# Substitutions in a nanobody against YbaZ

The starting design was a nanobody modelled against a helix and its flanking loops on YbaZ, an O(6)-alkylguanine repair protein from Nevskiaceae. All structures and changes in binding were computed, not measured.

Target: MTRVPSKPITAADAYPLIFAVIRRIPRGKVASYAQIAYAAGLPGRARMVGRALADAGGAGPKLPWHRVINAQGRIALPRSSEAYVEQKSRLIAEGVLFEGDRVSFTRYGWKRGSAPVLD

Starting nanobody: QVQLVESGGGLVQAGGSLRLSCAASGRSFSIQIMAWFRRAPGKEREFVAAITFIAGFAYYTDSVKGRFTISRDHAKNTVSLQMNSLRPEDTAVYYCAAVVRDTTTGKDLWSWGQGTRVTVSA

Numbering runs sequentially along each chain, without an antibody scheme. The binder's Ile33, Phe47, Thr52, Tyr59 and Val99 lay along the target helix from Val85 to Ala93. In CDR3, Arg101, Gly106 and Asp108 met target Arg79 on one loop, while binder Phe37 and Trp110 reached the other. This design was the first current lead.

## 1. R101Y

R101Y, in CDR3, reduced predicted binding. Binder Arg101 had rested against target Arg79 and hydrogen-bonded to its backbone, despite their like charges. The tyrosine design had no reliable pose, so its contacts were unknown.

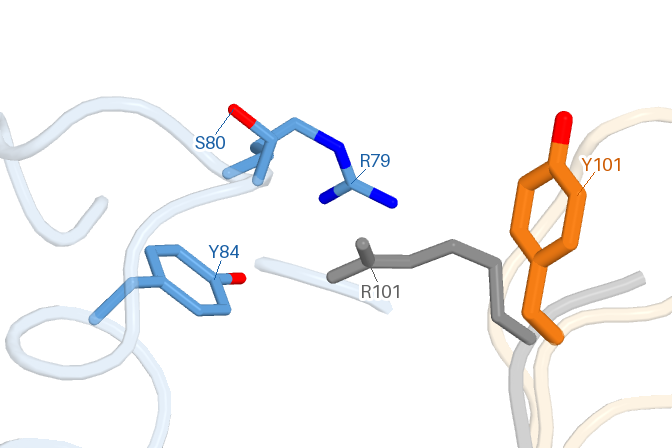
R101Y overlaid on the earlier pose, with the old side chain gray, the new one orange, and target Arg79, Ser80 and Tyr84 blue. The close-ups each come from a single predicted structure, whose polar contacts are dashed; the discussion ignores those that don't recur across predictions.

## 2. R101Q

With R101Q, computed binding went down. Glutamine removes the positive charge near target Arg79 and can still donate hydrogen bonds, but the design could not be placed confidently. The shorter side chain may have missed the target backbone.

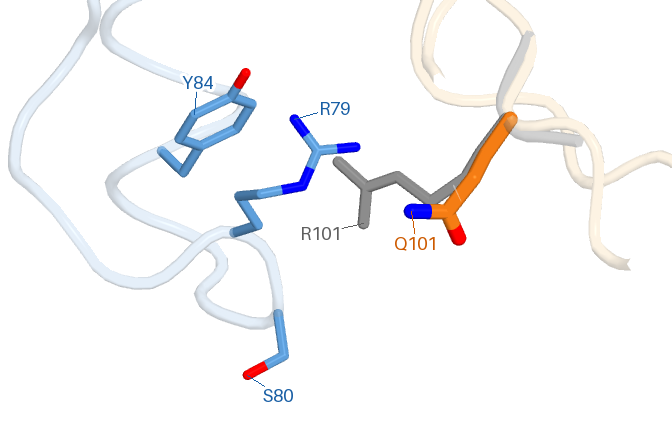
R101Q overlaid on the earlier pose, beside target Arg79, Ser80 and Tyr84.

## 3. R101S

R101S was predicted to impair binding. No dependable pose emerged, and serine was probably too small to reproduce either arginine's hydrogen bond or its packing against target Arg79.

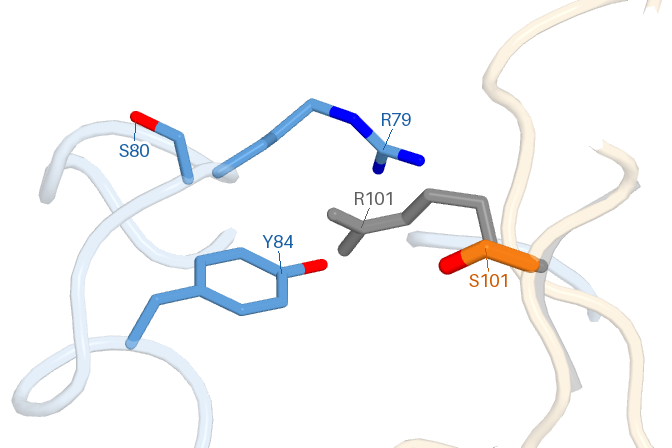
R101S superimposed on the earlier pose, with target Arg79, Ser80 and Tyr84.

## 4. R101W

The R101W design was predicted to bind more weakly. Tryptophan offered a broad surface for target Arg79 to lie against, yet the pose was uncertain. Bulk alone apparently could not replace arginine's flexible reach.

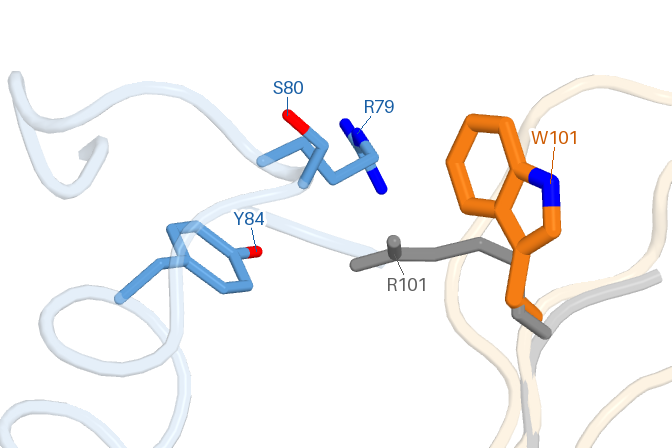
R101W with target Arg79, Ser80 and Tyr84.

## 5. Q32R

Predicted binding was weaker with Q32R, in CDR1. Binder Gln32 had only grazed target Val85, and the arginine design had no trustworthy placement. That marginal contact did not explain the loss.

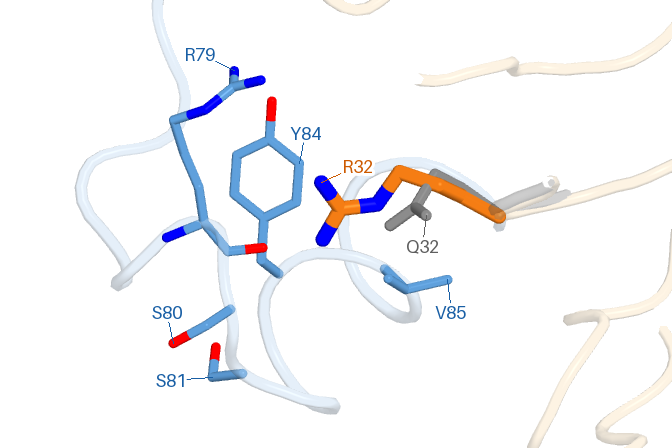
Q32R overlaid on the earlier pose, near target Arg79, Ser80, Ser81, Tyr84 and Val85.

## 6. R101E

Reversing a charge with R101E reduced predicted binding. Glutamate might seem a natural partner for target Arg79, but its charged side chain cannot donate a hydrogen bond to the backbone, and the pose was unresolved. Arginine's bonding and packing seemed to outweigh the repulsion.

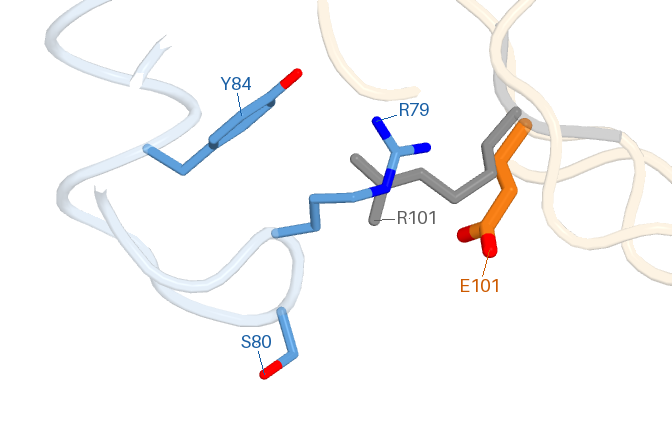
R101E laid onto the earlier pose, with target Arg79, Ser80 and Tyr84.

## 7. A55L

A55L, in CDR2, lowered computed binding. Binder Ala55 had sat against target Glu82. The new contacts were uncertain, but a larger nonpolar group may have crowded that glutamate or shielded it from water.

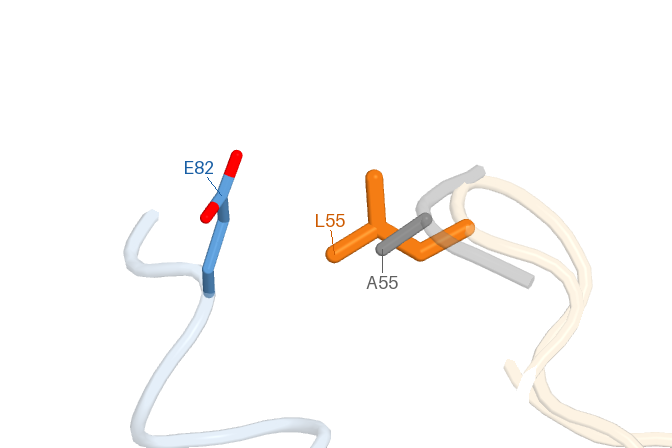
A55L with target Glu82.

## 8. I33Q

The CDR1 substitution I33Q was predicted to impair binding. Binder Ile33 had nestled against target Val85, Lys88 and Ser89, whereas the glutamine design found no convincing pose. A polar amide probably suited the valine and the lysine's hydrocarbon stem less well.

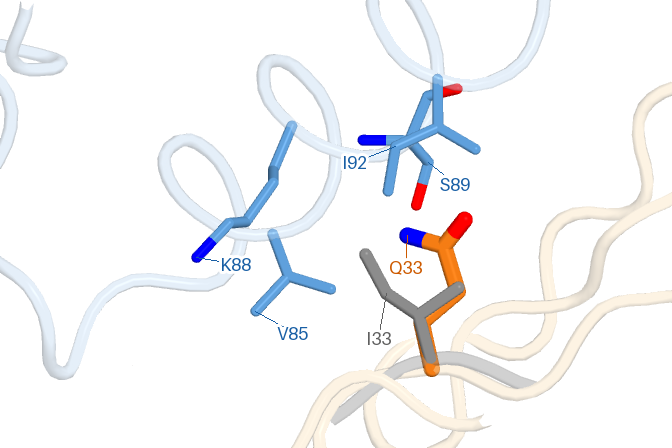
I33Q overlaid on the earlier pose, with target Val85, Lys88, Ser89 and Ile92.

## 9. D108F

With D108F, in CDR3, predicted binding was reduced. Binder Asp108 had formed salt bridges with target Arg79 and Lys88, although it also lay near the negative target Asp101. Phenylalanine cannot pair with charges, which may explain why no reliable pose remained. The starting design was still the current lead.

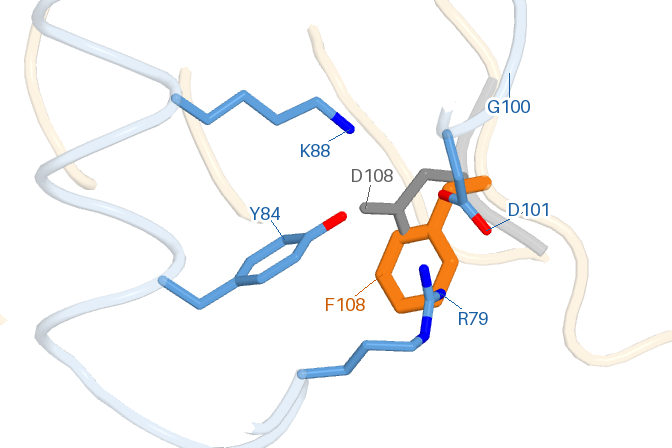
D108F overlaid on the earlier pose, among target Arg79, Tyr84, Lys88, Gly100 and Asp101.

## 10. T52N

With T52N, in CDR2, predicted binding was greatly improved. Binder Thr52 had leaned on target Val85, whereas Asn52 hydrogen-bonded to target Glu86. Binder Tyr59 also gained a hydrogen bond to that glutamate.

Asparagine carries its donor group farther from the backbone than threonine does, which plausibly brought the carboxylate within reach. The benefit may have come from this small network as a whole, since a substitution can also alter its neighbours' contacts. This design became the current lead, and T52N was carried forward.

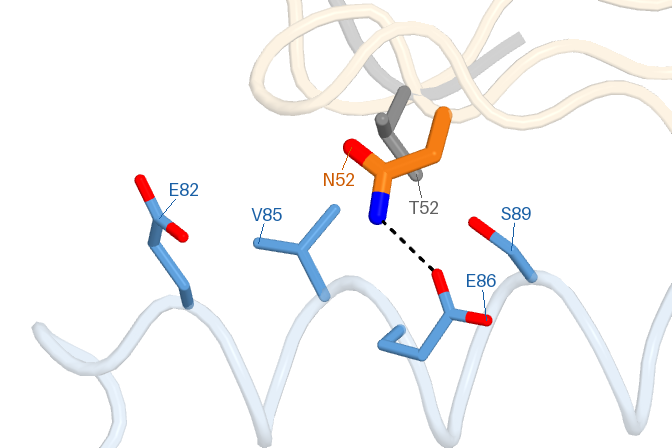
T52N with target Glu82, Val85, Glu86 and Ser89.

## 11. Y59L

Computed binding fell sharply with Y59L, in CDR2. Binder Tyr59 had hydrogen-bonded to target Glu86 while lying across Ser89, Arg90 and Ala93. The leucine design could not be placed reliably, perhaps because it lacked both the hydroxyl and the flat ring.

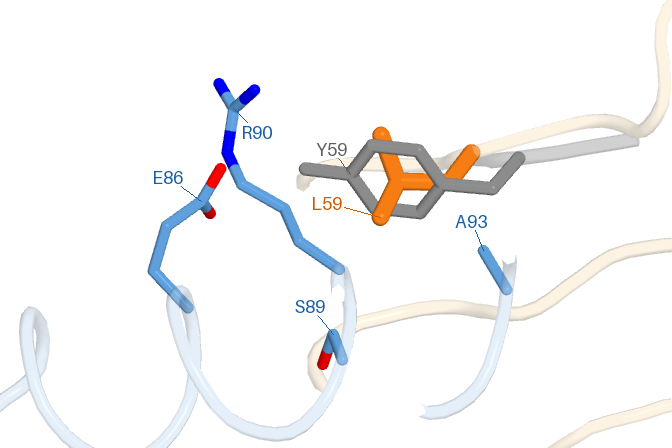
Y59L with target Glu86, Ser89, Arg90 and Ala93.

## 12. W110I

W110I, in CDR3, made predicted binding much weaker. Binder Trp110 had covered target Ile92 and hydrogen-bonded to the backbone of target Phe98. Isoleucine is smaller and has no side-chain donor, and its pose was uncertain, suggesting that hydrophobicity alone was insufficient.

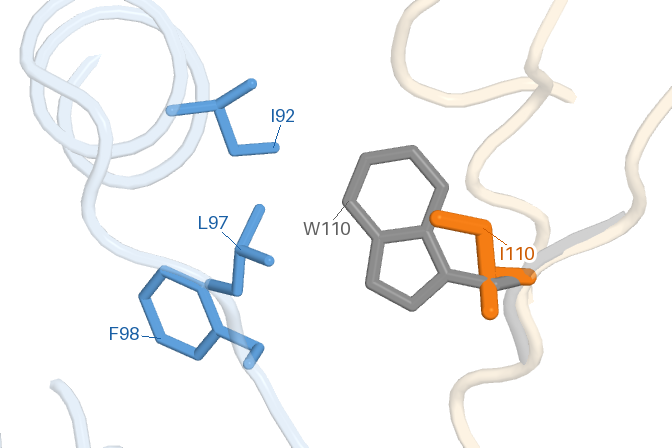
W110I superimposed on the earlier pose, with target Ile92, Leu97 and Phe98.

## 13. D108S

The D108S design was predicted to bind far more weakly. Serine removed the charge that had paired with target Arg79 and Lys88, and no dependable pose emerged. Since both a small polar residue and a bulky aromatic fared worse here, lost charge was the likeliest shared cause.

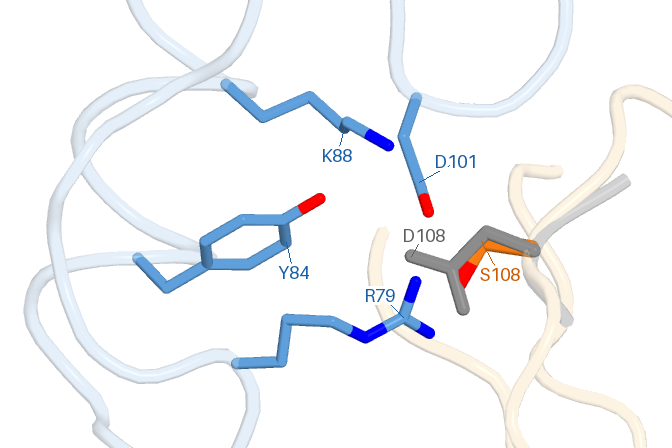
D108S overlaid on the earlier pose, among target Arg79, Tyr84, Lys88 and Asp101.

## 14. F57I

The F57I design was predicted to bind more tightly. At this CDR2 position, phenylalanine and isoleucine each only brushed target Glu86, so the contacts did not account for the gain. The current lead now carried T52N/F57I.

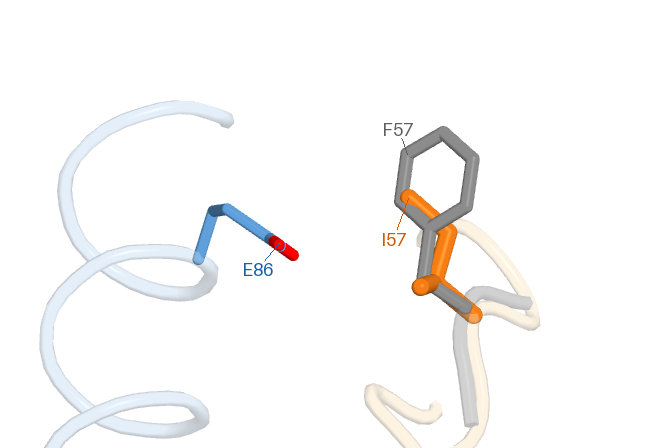
F57I with target Glu86.

## 15. I33N

I33N greatly reduced predicted binding. In the current lead, binder Ile33 had fitted against target Val85, Lys88, Ser89 and Ile92. The nanobody now adopted a different pose, with Asn33 hydrogen-bonded to the backbone of target Ala40. A new hydrogen bond need not be a gain when the original packing is lost.

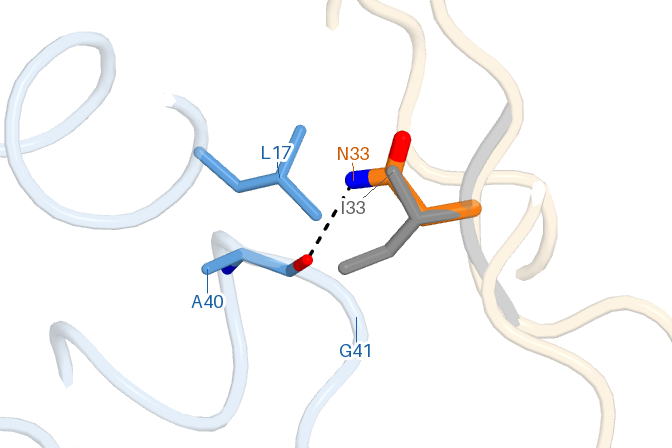
I33N with the old binder laid onto the new pose, near target Leu17, Ala40 and Gly41.

## 16. I33Q

I33Q, this time added to T52N/F57I, sent computed binding steeply down. Isoleucine's fit against the target helix again gave way to an uncertain pose. The loss in both backgrounds suggested a preference for a nonpolar side chain.

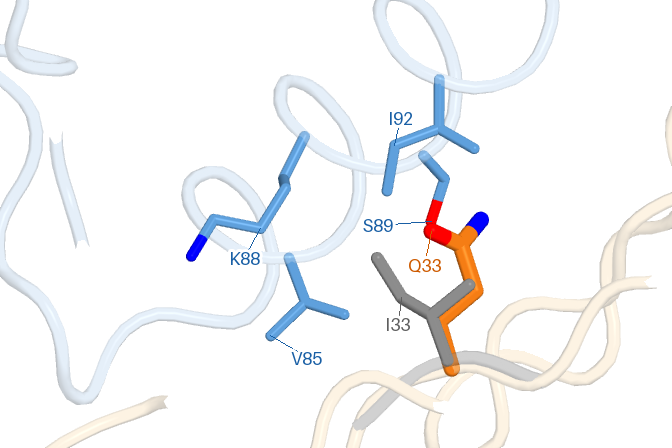
I33Q laid onto the earlier pose, beside target Val85, Lys88, Ser89 and Ile92.

## 17. I33F

Predicted binding was far weaker with I33F. Phenylalanine kept the position nonpolar, yet the design had no convincing placement. Shape probably mattered too, with a rigid ring fitting poorly where isoleucine had met target Val85 and Ile92.

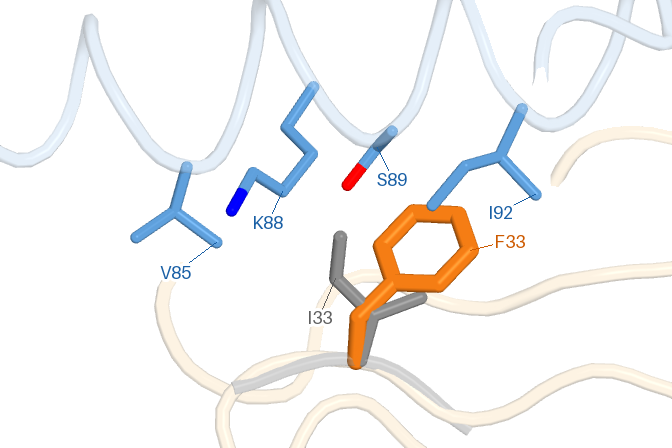
I33F overlaid on the earlier pose, with target Val85, Lys88, Ser89 and Ile92.

## 18. N52H

N52H was predicted to impair binding severely. Binder Asn52 had hydrogen-bonded to target Glu86, while histidine's contacts could not be established. Histidine can also donate a hydrogen bond, but its ring may have been too bulky or poorly angled.

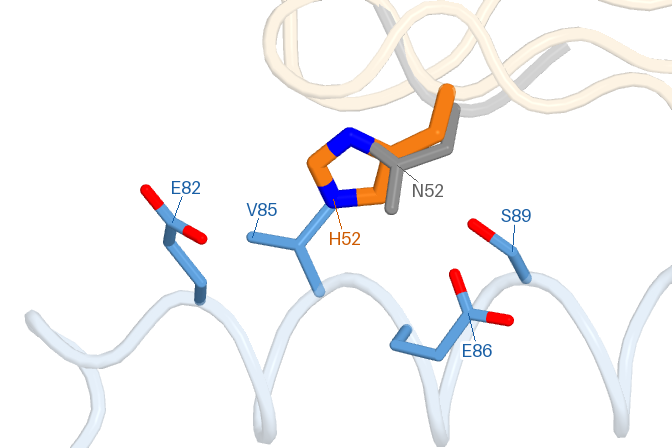
N52H overlaid on the earlier pose, with target Glu82, Val85, Glu86 and Ser89.

## The final design and what the target wants

The best design was T52N/F57I, with much stronger predicted binding than the start and a moderately confident modelled interface.

Final nanobody: QVQLVESGGGLVQAGGSLRLSCAASGRSFSIQIMAWFRRAPGKEREFVAAINFIAGIAYYTDSVKGRFTISRDHAKNTVSLQMNSLRPEDTAVYYCAAVVRDTTTGKDLWSWGQGTRVTVSA

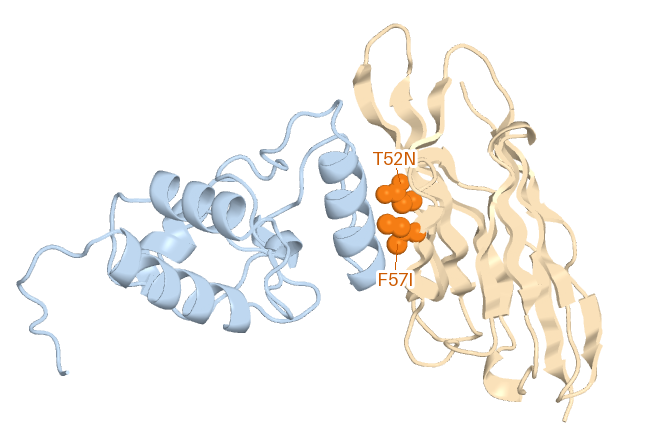
The final complex, with the target pale blue, the binder pale orange and the T52N/F57I side chains as orange spheres.

Along the target helix, the predictions favored well-placed hydrogen-bond donors facing Glu86, supplied by binder Asn52 and Tyr59, and a branched nonpolar isoleucine at binder position 33. They also preferred isoleucine to phenylalanine at position 57, for unclear reasons. Binder Phe37 and Phe47 covered target Leu97, Ile92 and Ala93, although neither was varied.

In CDR3, they favored the long donor Arg101 at the backbone of target Arg79, the acidic Asp108 against target Arg79 and Lys88, and Trp110 for combined packing and hydrogen bonding. They argued against polar or aromatic residues at binder position 33, against the larger Arg32, His52 and Leu55, and against trading Tyr59 or Trp110 for aliphatic side chains. They also disfavored removing a charged residue merely because a like charge lay nearby.